Substitutions in a nanobody against a peptidoglycan hydrolase

Target, a peptidoglycan hydrolase or one domain of it: MNLKLQRFSDNGQATIGLIFIGNTFECFSLEDTFNEPKVYGKTRIPSGKYEILLRRGSPMSNRYDARYDFHDGMLWLQNVENFKWVYMHVGGDEDDTDGCVLVGRNCLTGNGYNINGSVLAYKKLYQKVYAKLIASEKVYIEII

Starting nanobody: EVQLVESGGGLVQAGGSLRLSCVASGITIGDYTMAWYRQPPGNERDWVATIAGDLIVYADSVKGRFTVSRDNAKNTLYLQMNSLEPEDTATYYCWDYDDEIWGQGTLVTVSS

Backbone model:
Amino acid sequence: MNLKLQRFSDNGQATIGLIFIGNTFECFSLEDTFNEPKVYGKTRIPSGKYEILLRRGSPMSNRYDARYDFHDGMLWLQNVENFKWVYMHVGGDEDDTDGCVLVGRNCLTGNGYNINGSVLAYKKLYQKVYAKLIASEKVYIEII
Amino acid sequence: EVQLVESGGGLVQAGGSLRLSCVASGITIGDYTMAWYRQPPGNERDWVATIAGDLIVYADSVKGRFTVSRDNAKNTLYLQMNSLEPEDTATYYCWDYDDEIWGQGTLVTVSS
């Protein structure tokens, strides 16, 4: 399975993008803004191709597994330069991420960048990716 | 029950224009994330555009030529297609993100 995150706009605080599975639009994304050098808690991850694995037993995995009946481990991006625990997860704006990729049903650009419907979008994405991972199929996300 | 019905397809010469309509029932499209897709003959469905709230995003291949709009009073999503090329030949589909529902499609044929 190949995901594509196409970054669409960066307002100096947050980056919004489009997530595709193959040629099908899946959801919007929200990340922090670009910074060089990295500013902790305020920097998006580098562009590149990352494998996604499941991470079980972490504090965030345990919270999500307890909160959502569909959830069994976090979607965890591998080998992200200068970042460690990079997940795809729920949230509304850049204050909800330290480099993780937030997902949403739609986005608003009027008073800073925000995504909405994050739980619905996360569930839809998670179930598709999780089904591939438990079938031992490799999953990648290309961020451009 | 949610239903989407596309119309407005047909035969048009290259450089021409068409406006497609997607009439929705069972939902109020103004509150929904909606998309247009197209399926060229013998190929996979390709994303064309998404409308979500006030944001409209387009595939690079159609940007500047295609415009999405909606009429909430008619519960209708539109795709205005200008400067049509033979490569735009496809069956065009309306998509409802929340319910994951497709319309039946409307065929657009662009002749050279």

The target site spans strands bearing Phe8, Leu18, Phe20, Thr24, Phe25, Glu26, Phe28, Arg105, Asn106 and Cys107, with Asn23 in a loop and Lys124 and Lys128 in helix. Numbering is sequential along each chain, not antibody-style. Residues named below between 31 and 100 are the binder's, and the rest are the target's. All structures and binding effects here come from computation, not laboratory measurement. The starting nanobody is the first lead.

1. Is binding diminished in the D31I/T33D/L55E candidate? Prediction: Yes, greatly. In the current lead, Asp31 and Thr33 of CDR1 hydrogen-bond to target Arg105, while Leu55 of CDR2 rests on Phe8, Phe28 and Cys107. The candidate has no reliable pose. Charge on that greasy patch is a plausible cause, though no substitution is isolated.

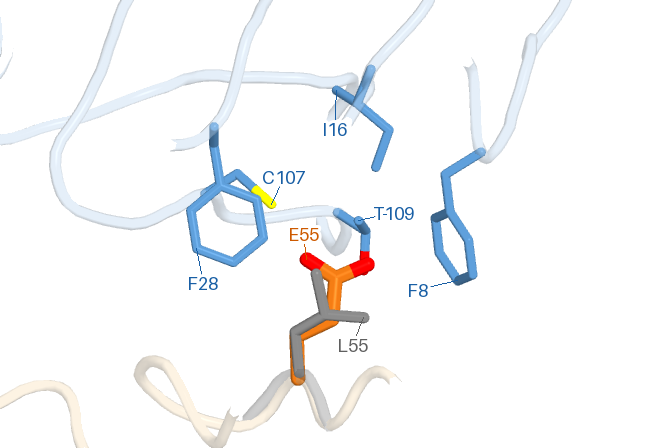
L55E laid onto the earlier pose near Phe8, Phe28 and Cys107, with the old side chain gray, the new one orange and target residues blue. These views use one predicted model apiece and draw its polar contacts as dashes; a bond that most other predictions lack is treated as absent in the text.

2. Could you tell me whether Y32D/L55F loses or gains affinity relative to the current lead? Prediction: It loses affinity. Tyr32 of CDR1 only grazes Arg105. Phenylalanine keeps position 55 hydrophobic but may fit less well than leucine. With the pose uncertain, either substitution could be responsible.

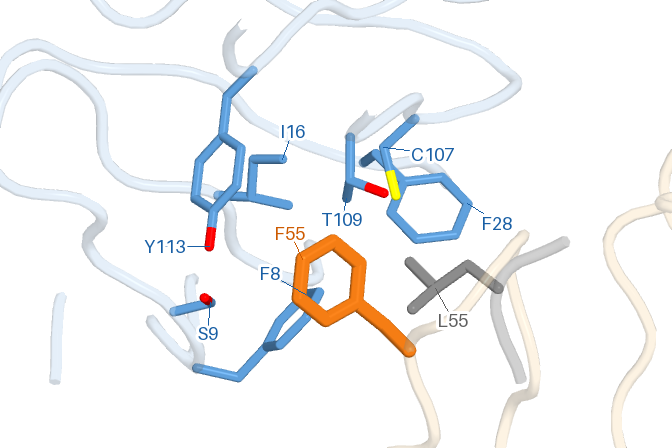
L55F near target Phe8, Phe28 and Cys107.

3. Suppose someone swapped in Y32W. Would that be an upgrade for binding? Prediction: No, more of a wash. Tryptophan, like tyrosine, just brushes Arg105, so the larger ring seems to add little. Asp31 loses its backbone hydrogen bond to Arg105 at no evident cost.

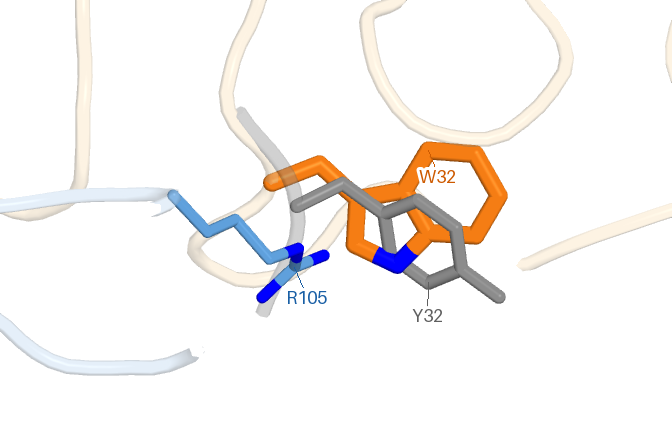
Y32W beside target Arg105.

4. Does Y97F enhance binding? Prediction: No, it reduces binding. Tyr97 of CDR3 lies against Phe25, Arg105 and Lys124, and hydrogen-bonds to the Glu26 backbone. Removing its hydroxyl leaves the pose uncertain, suggesting that in this setting the ring benefits from a polar anchor.

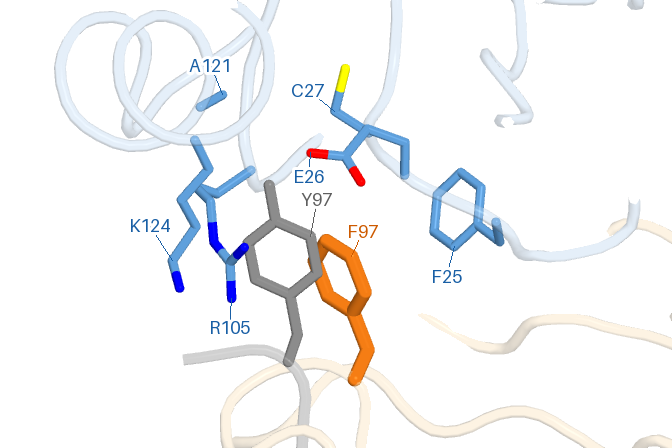
Y97F among target Phe25, Glu26, Arg105 and Lys124.

5. I need a binder at least as good as the current lead. Does D31E/A52Y/V57R clear that bar? Prediction: No, it falls far short. In CDR2, Ala52 sits against Phe28 and Asn106, and Val57 against Phe8 and Leu18. No dependable pose emerges. Crowding at 52 or charge at 57 could explain this, and the longer acid at 31 cannot be judged separately.

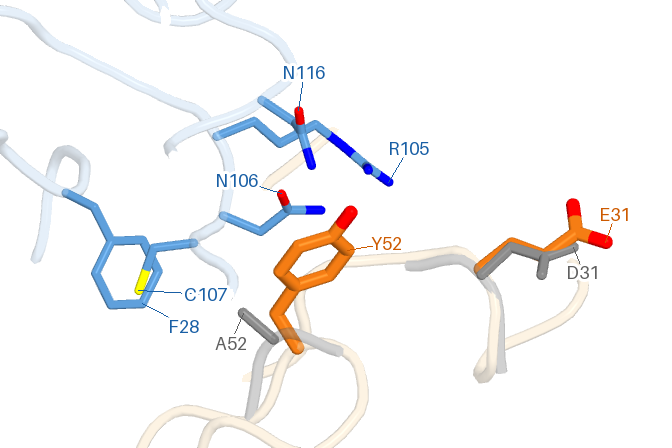
A52Y and D31E laid onto the earlier pose near target Phe28, Arg105 and Asn106.

6. Following T33S/T50R/A52F, how does binding compare with the current lead? Prediction: It is much worse. Thr50 of CDR2 touches Phe25, so arginine brings a long, charged chain to an aromatic surface. Position 52 again receives a ring, and 33 loses a methyl group. The model cannot place the candidate confidently, so blame remains unassigned.

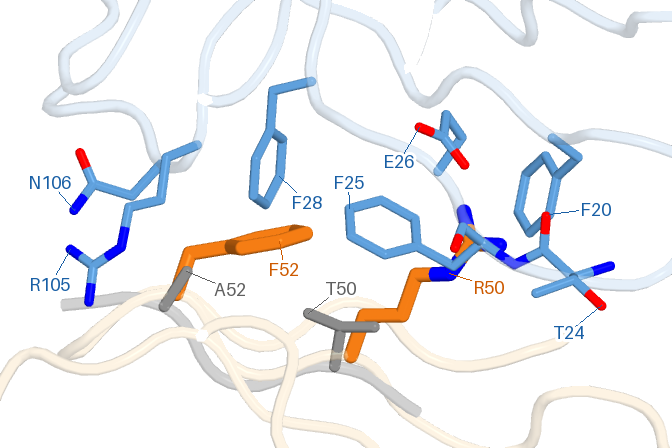
A52F and T50R laid onto the earlier pose near target Phe25, Phe28 and Asn106.

7. Is binding diminished in the D98S candidate? Prediction: Yes, diminished. Asp98 of CDR3 forms a salt bridge with Arg105. Serine, short and neutral, probably offers that arginine nothing in exchange, and the pose becomes doubtful.

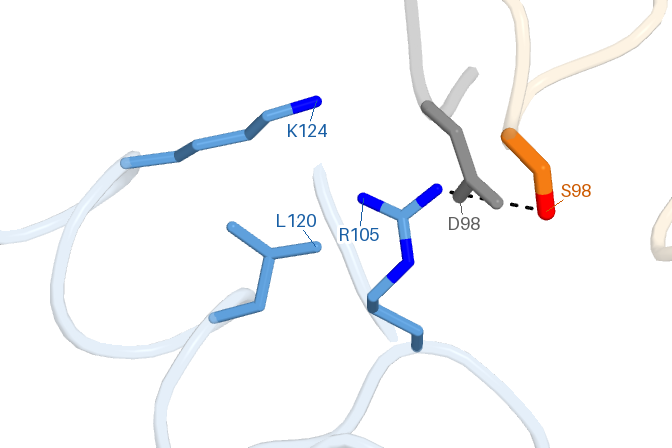
D98S near target Arg105 and Lys124.

8. Would you tell me whether D31E/Y97L/E100N loses or gains affinity? Prediction: It loses a great deal. Besides lengthening Asp31, it removes the Tyr97 ring and the charge with which Glu100 of CDR3 pairs with Lys124. No trustworthy pose remains to show which matters most.

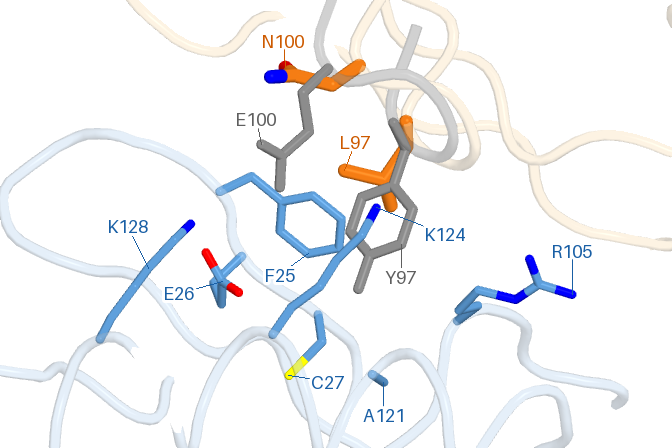
Y97L and E100N near target Phe25, Arg105 and Lys124.

9. Suppose someone swapped in T33V. Would that be an upgrade? Prediction: Yes, a large one. Threonine's hydrogen bond to the Arg105 backbone gives way to valine packing against that residue. The two side chains are similar in shape, so this spot apparently prefers a nonpolar one, even though Ala52, Tyr97 and Glu100 shed some packing. This candidate becomes the current lead.

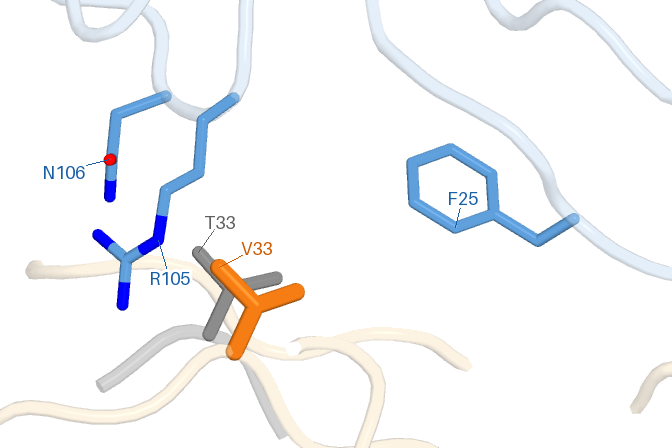
T33V among target Phe25, Arg105 and Asn106.

10. Does Y32W/A52S enhance binding? Prediction: Yes, it does. Ser52 keeps alanine's contact with Phe28 and adds a hydrogen bond to Asn106, while Trp32 makes no lasting contact. Tyr97 shifts from Phe25 and Glu26 toward Arg105. Since Y32W alone was neutral earlier, serine is the likelier contributor. Both substitutions carry forward.

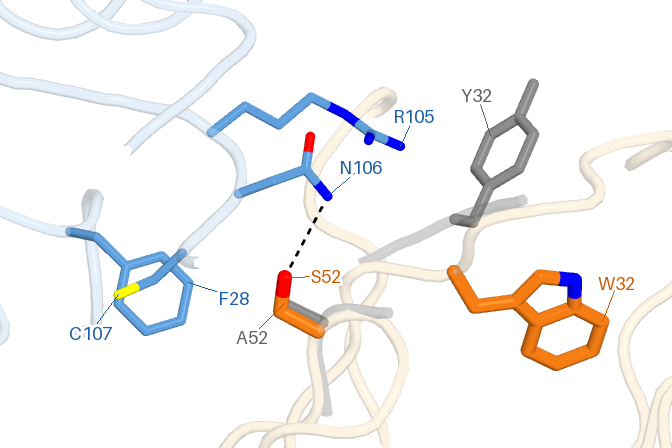
A52S and Y32W near target Phe28, Arg105 and Asn106.

11. I need to at least equal the current lead. Does D31E/V57F/D98Y clear that bar? Prediction: Yes, it roughly matches it. Phe57 extends valine's reach to Ile16, Phe28 and Cys107. Tyr98 gives up the salt bridge but lies against Arg105 and hydrogen-bonds to it and Asn106, while Glu31 disengages from Arg105. Gains and losses may cancel, and the lead is unchanged.

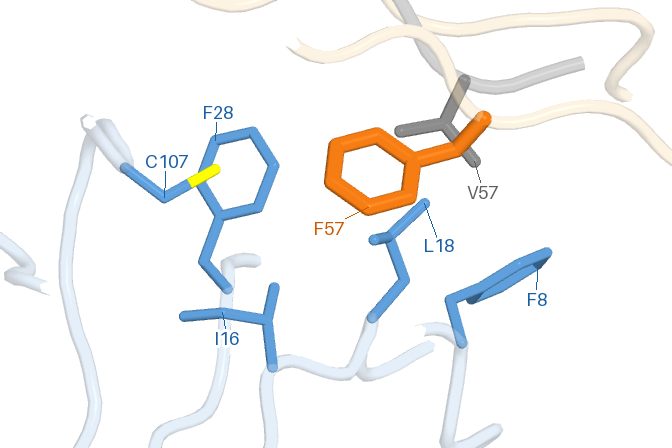
V57F among target Phe8, Ile16, Leu18, Phe28 and Cys107.

12. Following S52I/L55D/D98Q, how does binding compare with the current lead? Prediction: It is far worse. The hydroxyl that bonds to Asn106 and the charge that pairs with Arg105 both go, and an acid again replaces Leu55 on its hydrophobic patch. Any could contribute, and the pose is unresolved.

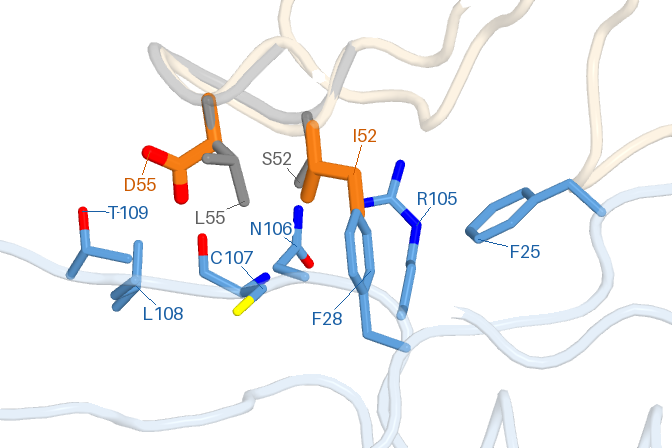
S52I and L55D laid onto the earlier pose near target Phe28, Asn106 and Cys107.

13. Is binding diminished in the W95M/Y97F/D98W candidate? Prediction: Yes, sharply. In CDR3, Met95 loses tryptophan's contact with Phe25. Phe97 meets Phe25, Glu26 and Arg105, and Trp98 trades the salt bridge for backbone hydrogen bonds with Arg105, but both let go of Lys124. The new contacts apparently cannot offset the losses.

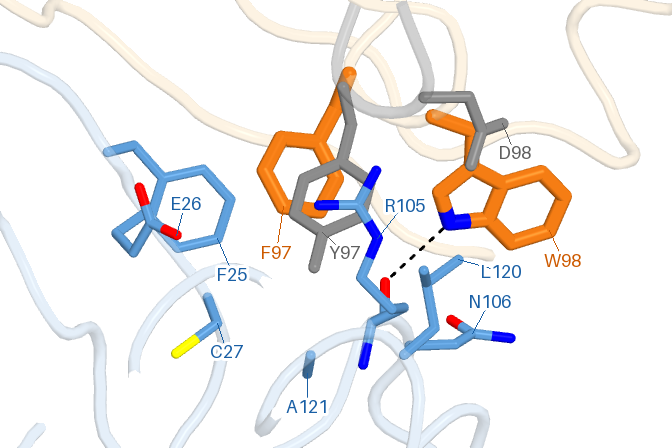
Y97F and D98W near target Phe25, Arg105 and Asn106.

14. Could you tell me whether W95Q loses or gains affinity? Prediction: It loses affinity. Glutamine makes no steady contact where tryptophan touched Phe25, and although Trp47 and Tyr97 move onto that ring, they do not appear to compensate. The bulk of Trp95 may help support the interface.

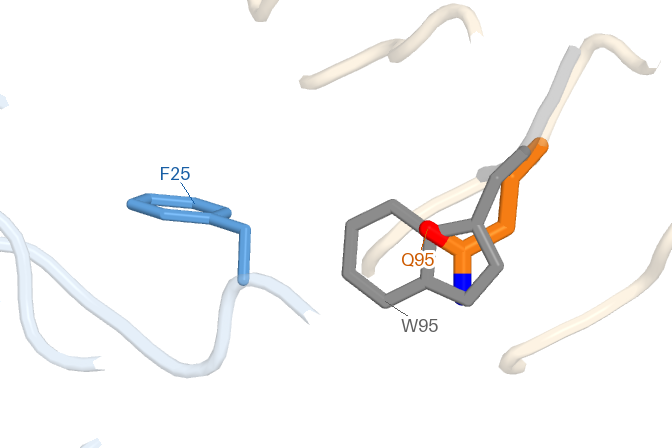
W95Q beside target Phe25.

15. Suppose someone swapped in W32N/T50I/Y97A. Would that be an upgrade? Prediction: Yes, an upgrade. Ile50 adds Leu18 to threonine's contact with Phe25. Ala97 gives up packing against Arg105 and Lys124 but touches Phe25 and keeps the backbone hydrogen bond to Lys124. Asn32 only skims Arg105. Val33 now reaches Phe25 as Trp95 leaves it. Closer nonpolar packing may explain the gain, but credit is shared, and all three carry forward.

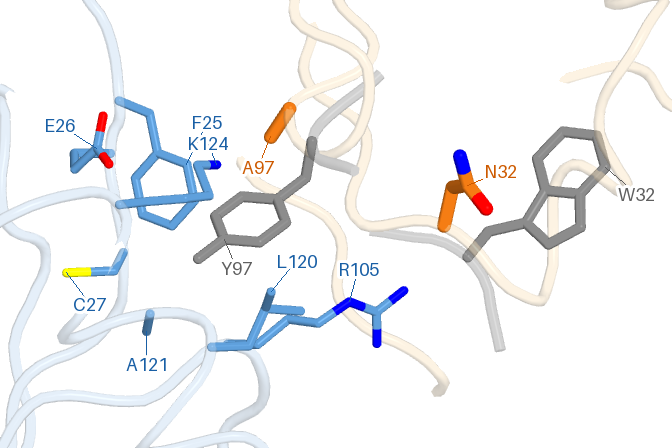
Y97A and W32N near target Phe25, Arg105 and Lys124.

16. Does N32V/V33A/I50Y enhance binding? Prediction: No, it reduces binding severely. Besides altering peripheral Asn32, it shrinks Val33 and enlarges Ile50, both of which touch Phe25. A gap beside a clash is conceivable, but there is no firm pose to check.

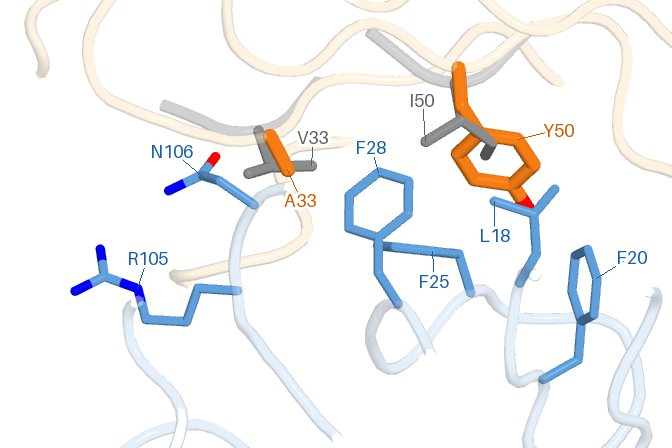
I50Y and V33A near target Leu18, Phe25 and Arg105.

17. I need a binder no weaker than the current lead. Does I50L clear that bar? Prediction: No, it falls short. Leucine keeps Phe25 but exchanges Leu18 for Phe28, while Asp31 and Val33 lose their hold on Arg105. As these side chains are isomers, the position of the branch seems to matter.

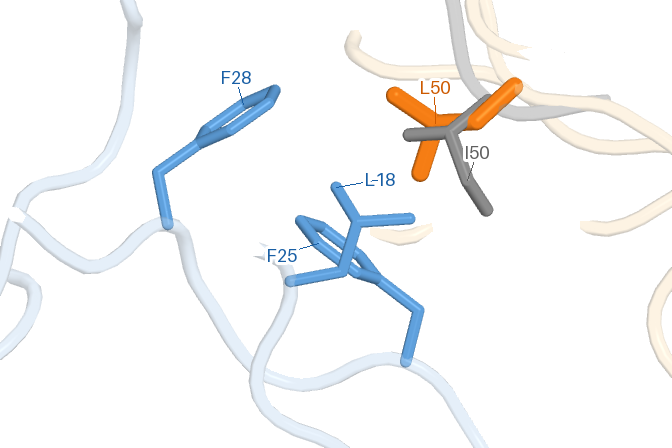
I50L among target Leu18, Phe25 and Phe28.

The best design overall is candidate 15, which carries Y32N/T33V/T50I/A52S/Y97A and is predicted to bind far better than the start, with a confidently modelled interface.

Final sequence: EVQLVESGGGLVQAGGSLRLSCVASGITIGDNVMAWYRQPPGNERDWVAIISGDLIVYADSVKGRFTVSRDNAKNTLYLQMNSLEPEDTATYYCWDADDEIWGQGTLVTVSS

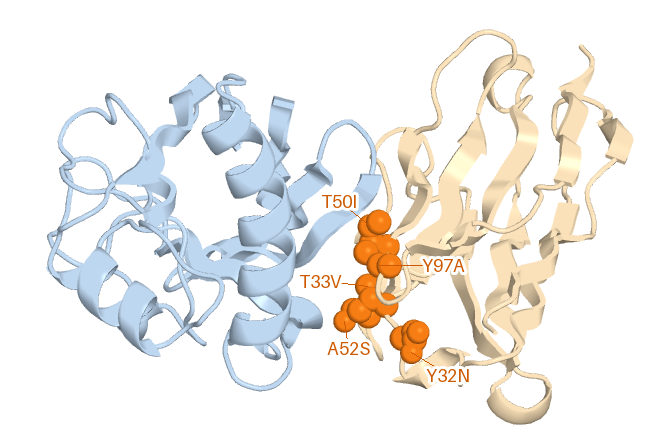
The final complex, with the target pale blue, the binder pale orange and side chains that differ from the start as orange spheres.

The predictions favor well-fitted nonpolar side chains over the target's hydrophobic strands: valine at 33 against Phe25 and Arg105, isoleucine at 50 against Leu18 and Phe25, and leucine at 55 against Phe28 and Cys107. Framework Trp47 covers Leu18 and Phe20, Val57 covers Phe8 and Leu18, and Trp95, which ends up against Thr24, is best retained. Position 32 contributes little directly, and alanine can serve at 97 alongside Asn32 and Ile50.

Around this core, they favor polar partners: a small serine at 52 for Asn106, Asp98 for Arg105, and Glu100 for Lys124 and Lys128, although Glu100 also lies near the like-charged Glu26. Framework Tyr37, Glu44 and Arg45 hydrogen-bond to Asn23.

They disfavor leucine at 50, glutamine at 95, serine at 98 and, in the starting design, phenylalanine at 97. Charge at 50, 55 or 57 and bulk at 52 also look worth avoiding, though that evidence comes only from combined substitutions.